The starting design is a 75-residue minibinder, made of three helices and a short C-terminal strand, against a MaoC-like domain-containing protein from a Deltaproteobacteria bacterium. All structures here are predictions, and every gain, loss or tie is calculated rather than measured.

Target sequence: MSKRVTFDSVEVGDELPVLSLTLSAQEVKRYAEAANMPGARFMSDEEAKAEGLPGQIAPGNMSMALFSRMITDWCPEAWLARLSCTFRGLVHPNRALTLRGVITEKHASDHGNFVECDLVLEGSDGDRWVTGTATVRLPAQAV

Starting binder sequence: GMSPEAVGLLLSEAILIALEDADDPEDIKAEAKELYNAKPGELSDEEVDAFLSAFAKAQEEAEENSKPYEVEIEL

Structure prediction before any mutation:
């Protein structure tokens, strides 16, 4: 039974639950189509290679959406106030991916209770394809 | 108010959830809209398309300008 995540229940250095997944080529293509990302490089290996890439890639905003999902899964009451990502390498389908997060700061103000998180999307060999930071508003423990 | 790109990010998260239940892009987008609209906000189909396109455009512009590139969304 998981404990409700609140500002008071976390501390600097706590890790968010790891999100592990493998994106299929079909999932990437269907995400891109639904998200109005018409680039040929998102549709198939053949089309990506025609653009000079090693194969099909996931859109960068799909990686951002995955970070948002990791945060929402961790704390459904959270509000993602800011998300910044640096895209260091290409994310390919059919590869094991791991998303990790760690709380680096806590701060409370008149505007809410916030944590800062460092984020990473990495491959099975530890390459960091996407790095990021987020500001997340967490609920108070007491009603 | 949230920027179009910020709404686009929230819709994109909903698309990830909708991928589990639907295969056709229009059905996926419709389910993502329903997931978003379960909150107090309400979007039309035209607004869903516009906000997703705004997020897509922000990504493409950042990608063209540098390597590695950075995208920041404030909600």
């Amino acid at each position: 039974m998981s404990k409700r995540v609140t500002f008071d229940s976390v501390e600097v250095g706590d890790e968010l639950p790891v999100l592990s997944l493998t994106l299929s080529a079909q999932e990437v293509k269907r995400y891109a189509e639904a998200a109005n990302m018409p680039g040929a490089r998102f549709m198939s290996d053949e089309e990506a290679k025609a653009e000079g890439l090693p194969g099909q890639i996931a859109p960068g905003n799909m990686s951002m959406a995955l970070f948002s999902r990791m945060i929402t899964d961790w704390c459904p009451e959270a509000w993602l106030a800011r998300l910044s990502c640096t895209f260091r390498g290409l994310v390919h389908p059919n590869r094991a991916l791991t998303l990790r997060g760690v709380i680096t700061e806590k701060h409370a103000s008149d505007h809410g209770n916030f944590v800062e998180c460092d984020l990473v999307l990495e491959g099975s060999d530890g390459d960091r394809w996407v790095t990021g930071t987020a500001t997340v508003r967490l609920p108070a423990q007491a009603v | 108010g949230m920027s179009p790109e910020a709404v686009g990010l929230l819709l994109s998260e909903a698309i990830l959830i909708a991928l589990e239940d639907a295969d056709d892009p229009e059905d996926i987008k419709a389910e993502a809209k329903e997931l978003y609209n379960a909150k107090p906000g309400e979007l039309s189909d035209e607004e869903v398309d516009a906000f997703l396109s705004a997020f897509a455009k922000a990504q493409e512009e950042a990608e063209e300008n540098s390597k590695p590139y950075e995208v920041e969304i404030e909600l």

The binder's first helix lays Leu9, Ile15, Leu16 and Leu19 on a largely nonpolar helical surface that includes the target's Tyr31, Met62 and Met64. Its second helix touches the target's Glu33 and Ala34, and its third runs past the target's Asn36, Met37 and Asn61. The binder's strand pairs with the target's strand from Leu83 to Phe87, and salt bridges reach the target's Arg30, Arg41, Arg69 and Arg82.

Each design below carries replacements in the binder and is compared with the parent, the best design up to that point.

## Design 1: positions 30, 59 and 71

With Ala30Glu, Gln59Met and Val71Ile, the modelled interface is essentially unchanged. Met59 gives up glutamine's hydrogen bond to the backbone of the target's Asn61 but adds packing against the target's Met64, which may be an even trade. Ile71 keeps valine's contacts, and position 30 has no steady contact either way. The starting design remains the parent.

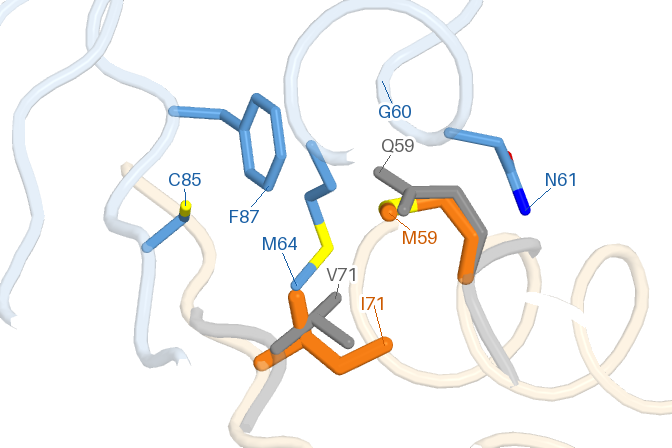
Gln59Met and Val71Ile near the target's Asn61, Met64 and Phe87, with old side chains gray, new ones orange and target residues blue. The close-ups each come from a single predicted structure, whose polar contacts are dashed; the text goes by what most predictions agree on, which may be fewer bonds.

## Design 2: positions 15, 28 and 52

Ile15Glu, Ile28Arg and Leu52Tyr make the modelled interface deteriorate sharply. The binder can no longer be placed reliably, so the new contacts are unknown. The original side chains together cover the target's Ala34 and Ala35, a small nonpolar patch that probably suits neither buried charges nor a bulky ring.

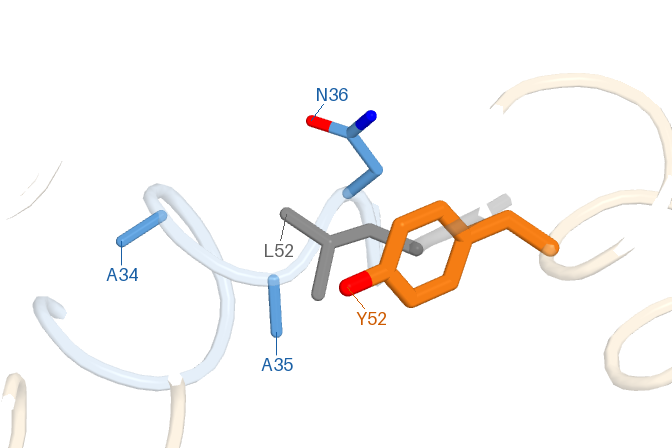
Leu52Tyr beside the target's Ala34, Ala35 and Asn36, with the variant superimposed on the parent's pose.

## Design 3: positions 25, 63 and 75

The modelled interface deteriorates with Pro25Thr, Glu63Gly and Leu75Tyr. Thr25 only grazes the target's Glu33, where proline packed, and Gly63 cannot form the salt bridge to the target's Arg41. Tyr75 reaches the target's Arg137 but loses leucine's contact with Leu80 and its backbone hydrogen bond to Ala81. The loss may come from either the salt bridge or the loosened strand end.

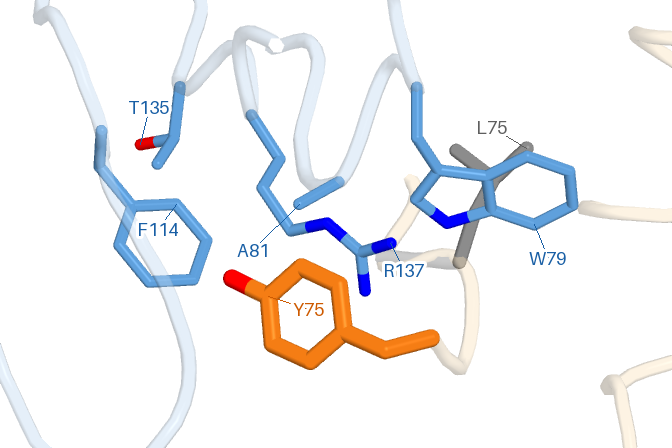
Leu75Tyr near the target's Trp79, Ala81 and Arg137, with the parent superimposed on the new pose.

## Design 4: position 70

Glu70Ser alone leaves the modelled interface about level. The side-chain hydrogen bond moves from the target's Ser84 to its Thr86, and the binder's Glu72 loses its salt bridge to the target's Arg82. This face of the strand seems to accept either polar arrangement. The replacement is not kept here.

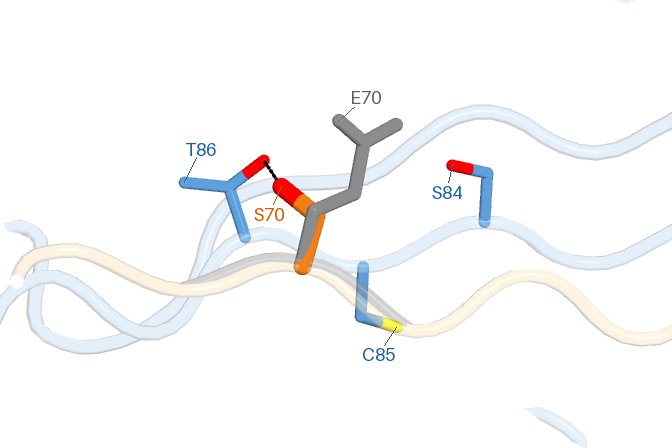
Glu70Ser opposite the target's Ser84, Cys85 and Thr86.

## Design 5: positions 16, 55 and 69

Combining Leu16Tyr, Phe55Thr and Tyr69Asn causes a large deterioration in the modelled interface. Tyr16 reaches the target's Arg69 but loses leucine's packing on Tyr31 and Ala65. Thr55 is too short to follow phenylalanine to the target's Met64 and hardly meets Asn61. Asn69 still packs and pairs with the target's Phe87, so poorer nonpolar packing at 16 and 55 is the likelier cause.

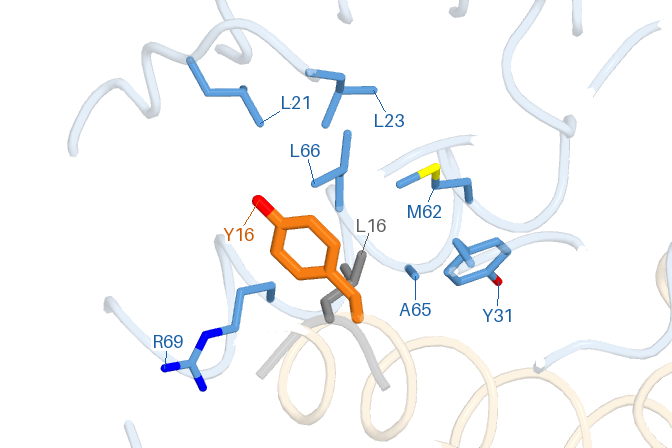
Leu16Tyr among the target's Tyr31, Met62, Ala65, Leu66 and Arg69.

## Design 6: positions 15, 16 and 63

Under Ile15Val, Leu16Phe and Glu63Lys, the modelled interface deteriorates severely. No trustworthy pose emerges, so any explanation rests on the old contacts. Shrinking one side chain and enlarging its neighbour may spoil the fit around the target's Tyr31, while lysine puts a positive charge where glutamate paired with the target's Arg41.

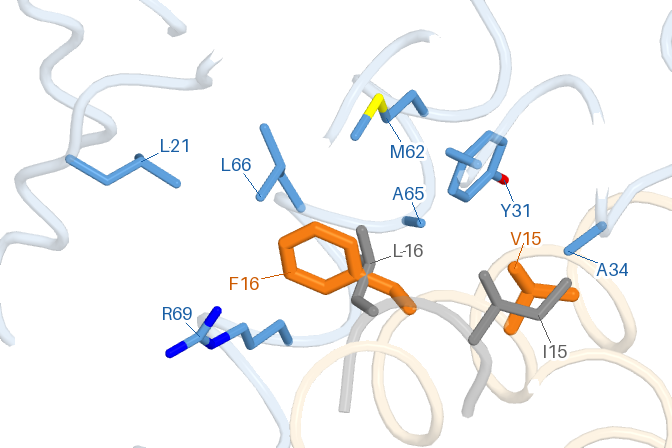
Leu16Phe and Ile15Val near the target's Tyr31, Ala34, Met62 and Leu66.

## Design 7: positions 55, 63 and 72

Phe55Arg, Glu63Leu and Glu72His bring a steep deterioration of the modelled interface. Arg55 loses the packing on the target's Met64, as threonine did. Leu63 only brushes the target's Arg41, although the binder's Glu64 takes over that salt bridge. His72 trades the pairing with the target's Arg82 for a hydrogen bond to Ser84. Since design 4 tolerates losing that pairing, the missing phenylalanine is a stronger suspect.

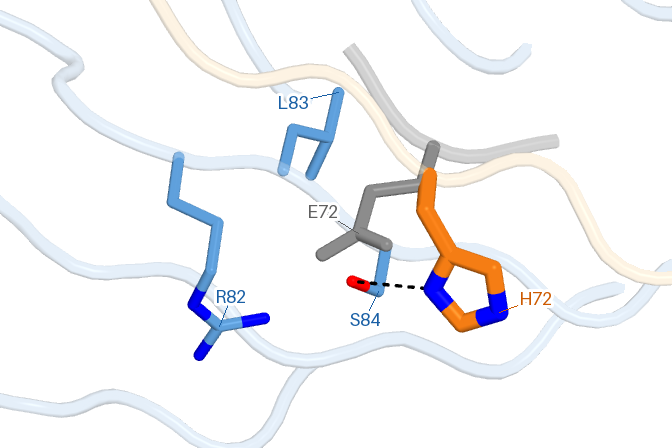
Glu72His opposite the target's Arg82, Leu83 and Ser84.

## Design 8: positions 52, 69 and 72

After Leu52Arg, Tyr69Lys and Glu72Ala, the modelled interface deteriorates markedly. Arg52 leaves the target's Ala35 for Asn36 and Met37, and the binder's Asp49 and Ser53 both lose hydrogen bonding to that asparagine. Lys69 keeps its backbone pairing with the target's Phe87 but no longer packs on it, and Ala72 loses the target's Arg82. Long charged side chains appear to be poor substitutes for the packing at 52 and 69.

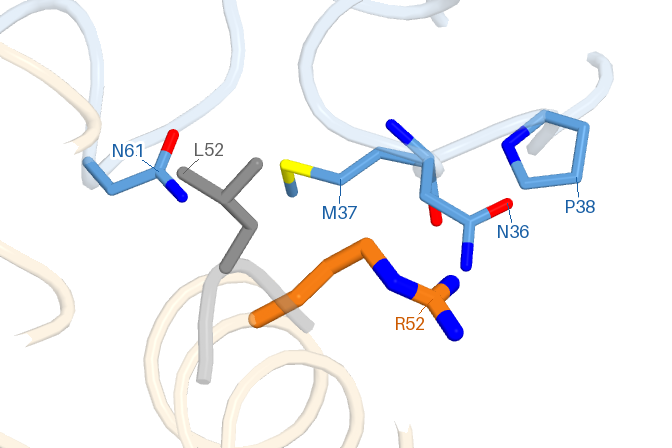
Leu52Arg near the target's Asn36, Met37 and Asn61, with the parent superimposed on the new pose.

## Design 9: positions 12, 59 and 70

With Ser12Ala, Gln59Met and Glu70Ser, the modelled interface improves. Ala12 drops serine's hydrogen bond to the target's Tyr31 but keeps the packing, and alanine generally favors a helix. Met59 again reaches the target's Met64, and Ser70 bonds to its Thr86. Those two appeared in neutral designs earlier, which hints at Ala12, but the combination may be what matters. This design becomes the parent.

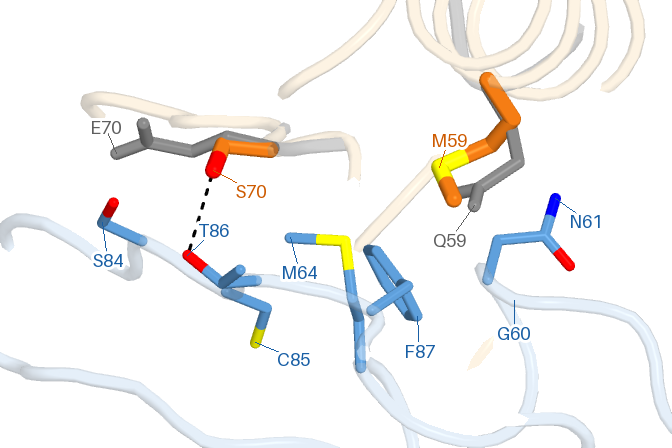
Gln59Met and Glu70Ser near the target's Asn61, Met64, Thr86 and Phe87.

## Design 10: positions 52, 68 and 75

The modelled interface deteriorates greatly with Leu52Val, Pro68Ala and Leu75Glu. Val52 retains leucine's partners, while Ala68 has only a faint hold on the target's Thr86, where proline packed. Glu75 gains a salt bridge to the target's Arg137 but loses the packing on Leu80 and Ala81 and the backbone bond to Ala81. As with tyrosine, reaching that arginine does not seem to make up for a looser strand end.

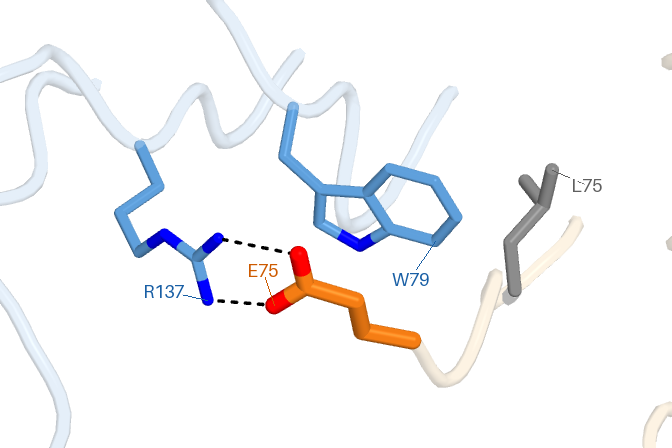
Leu75Glu by the target's Trp79 and Arg137, with the parent superimposed on the new pose.

## Design 11: position 51

Phe51His makes no appreciable difference to the modelled interface. Neither ring has a steady contact with the target, which probably explains why the more polar one is tolerated. The parent keeps phenylalanine.

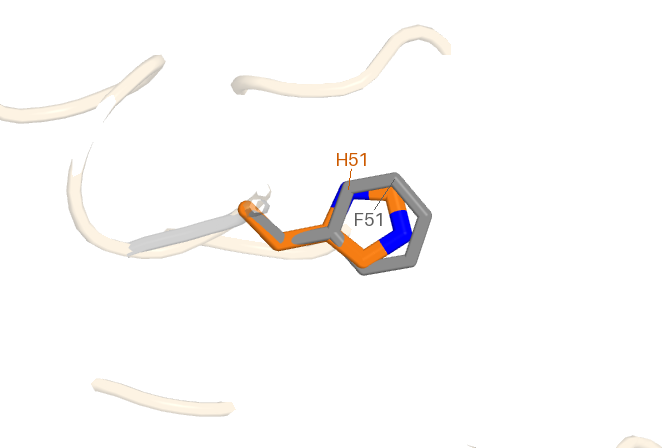
Phe51His, with no target residue close enough to show.

## Design 12: positions 12, 29 and 71

Ala12Gly, Lys29Met and Val71Thr lead the modelled interface to deteriorate by a wide margin. Gly12 has almost no contact with the target's Tyr31 and may weaken the helix. Met29 still packs on the target's Ala34 but cannot supply lysine's hydrogen bond to Asn36. Thr71 keeps its backbone pairing yet loses the target's Phe87, suggesting that a hydroxyl fits poorly where valine and isoleucine both pack.

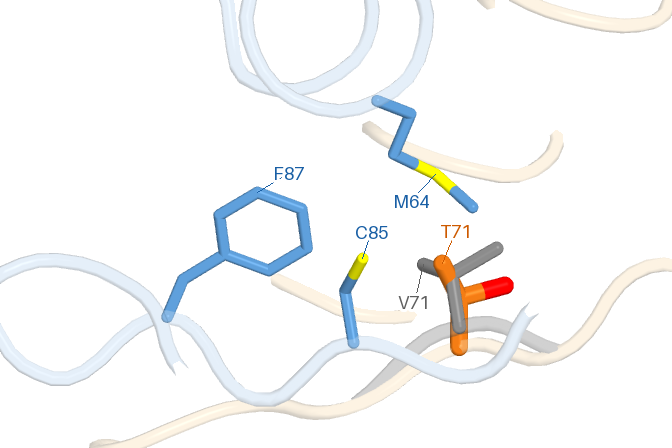
Val71Thr near the target's Met64, Cys85 and Phe87.

## Design 13: positions 9, 10 and 13

A large deterioration of the modelled interface follows Leu9Gly, Leu10Ile and Glu13Asn. Gly9 gives up leucine's packing on the target's Met64 and Leu83, and Ile10 loses a marginal contact with the target's Trp79. The shorter Asn13 still touches the target's Ser68 but lacks glutamate's hydrogen bonds to Ser68 and Thr72. The first helix thus appears to lose both a nonpolar and a polar anchor.

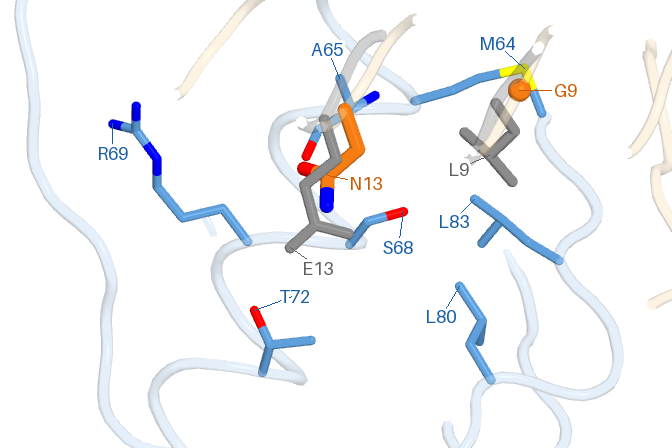
Glu13Asn and Leu9Gly near the target's Met64, Ser68, Thr72 and Leu83.

## Design 14: positions 42, 58 and 67

Glu42Lys, Ala58Leu and Lys67Asp improve the modelled interface. None of these positions steadily touches the target before or after, so contacts do not explain the gain, though an effect on the binder's own fold is possible. All three are carried into the new parent.

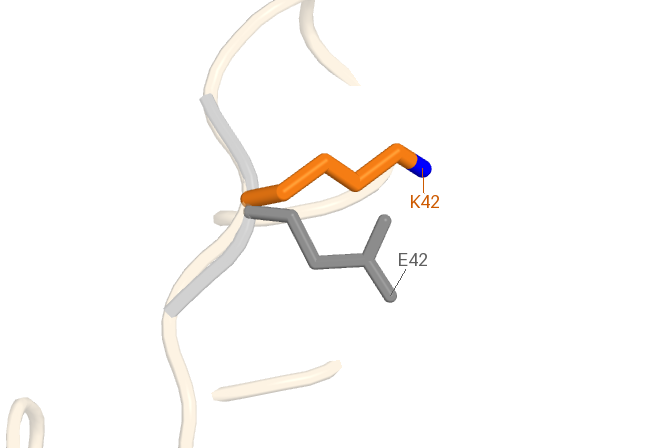
Glu42Lys, with no target residue near enough to draw.

## Design 15: position 10

With Leu10Ile on its own, the modelled interface holds steady. Leucine packs on the target's Trp79 in this parent, and isoleucine only skims it. That contact seems dispensable, which points to positions 9 and 13 for the loss in design 13. Leucine stays.

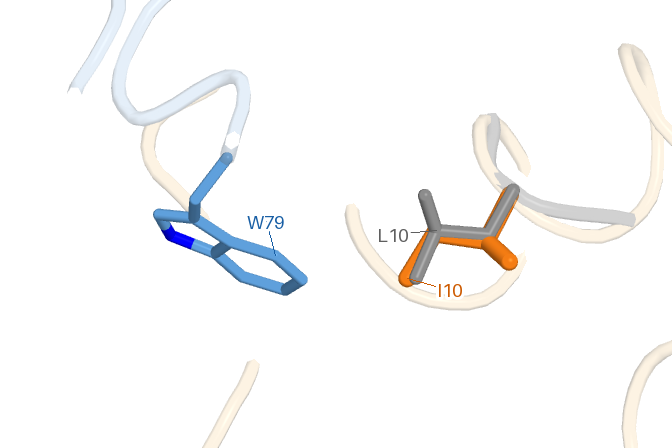
Leu10Ile beside the target's Trp79.

## Design 16: position 40

The modelled interface improves with Pro40Tyr. Proline has no steady target contact, whereas tyrosine extends from the second helix to pack on the target's Trp79. The binder's Ile73 also gains contact with the target's Met64. As the only replacement, Tyr40 accounts for the gain, plausibly by covering the tryptophan with another aromatic ring. This design becomes the parent.

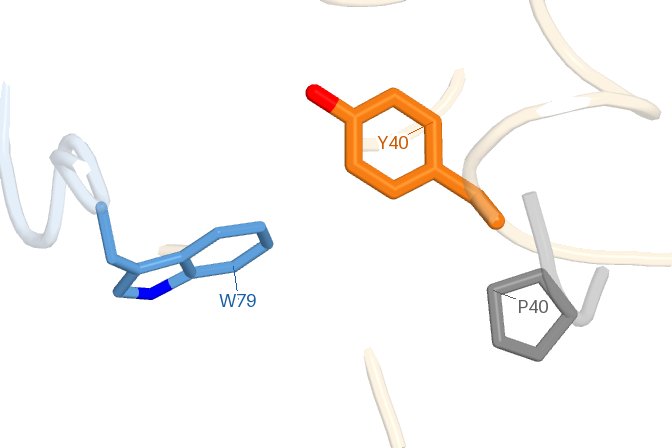
Pro40Tyr and the target's Trp79, with the previous parent superimposed on the new pose.

## Design 17: positions 23, 25 and 72

Asp23Met, Pro25Val and Glu72Gly leave the modelled interface much as it was. Met23 keeps the backbone hydrogen bond to the target's Arg30 but loses the salt bridge and packing, and Gly72 gives up the target's Arg82. Val25 packs on the target's Ala34 as well as Glu33. These salt bridges seem to contribute little, unless the added packing offsets their loss. The parent is retained.

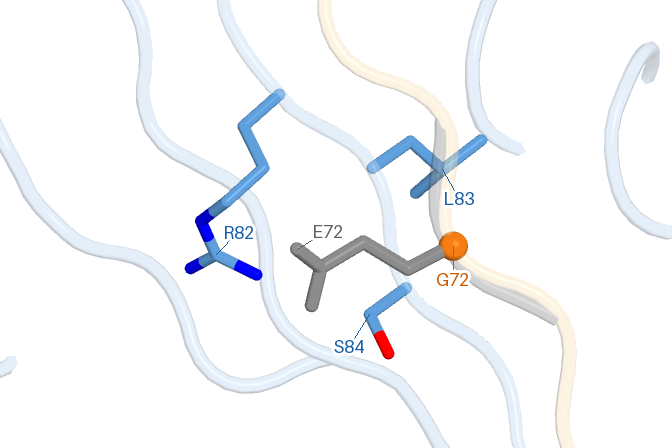
Glu72Gly opposite the target's Arg82, Leu83 and Ser84.

## What the predictions favor

Design 16 is the best overall, with a confidently modelled interface that improves greatly on the start. It carries Ser12Ala, Pro40Tyr, Glu42Lys, Ala58Leu, Gln59Met, Lys67Asp and Glu70Ser.

Final binder sequence: GMSPEAVGLLLAEAILIALEDADDPEDIKAEAKELYNAKYGKLSDEEVDAFLSAFAKLMEEAEENSDPYSVEIEL

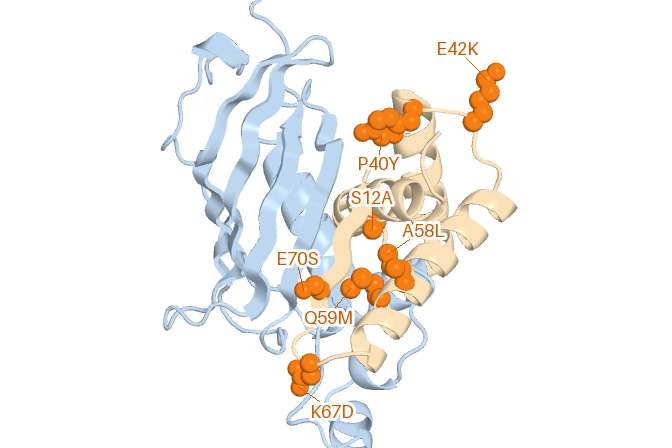
The final complex, with the target pale blue, the binder pale orange and side chains that differ from the start as orange spheres.

The predictions favor close nonpolar packing on the target's helices, though most evidence comes from grouped replacements. Binder Ala12, Ile15 and Leu16 fit around the target's Tyr31, and Ile28 and Leu52 cover its Ala34 and Ala35. Binder Leu9, Phe55, Met59 and a valine or isoleucine at 71 surround the target's Met64. An aromatic ring at binder position 40, against the target's Trp79, is the one gain traced to a single replacement.

The models also favor a binder strand paired along the target's edge, with Leu75 holding its end against the target's Ala81. Polar contacts worth keeping run from binder Glu13 to the target's Ser68 and Thr72, from binder Lys29, Asp49 and Ser53 to its Asn36, and from binder Glu63 to its Arg41. Binder positions 10, 23, 51, 70 and 72 appear more forgiving.

The changes to avoid, judging by the designs that deteriorate, are charged or polar side chains at the nonpolar anchors, aromatic rings at 16 or 52, glycine on the contact face of the first helix, and giving up Leu75 to reach the target's Arg137.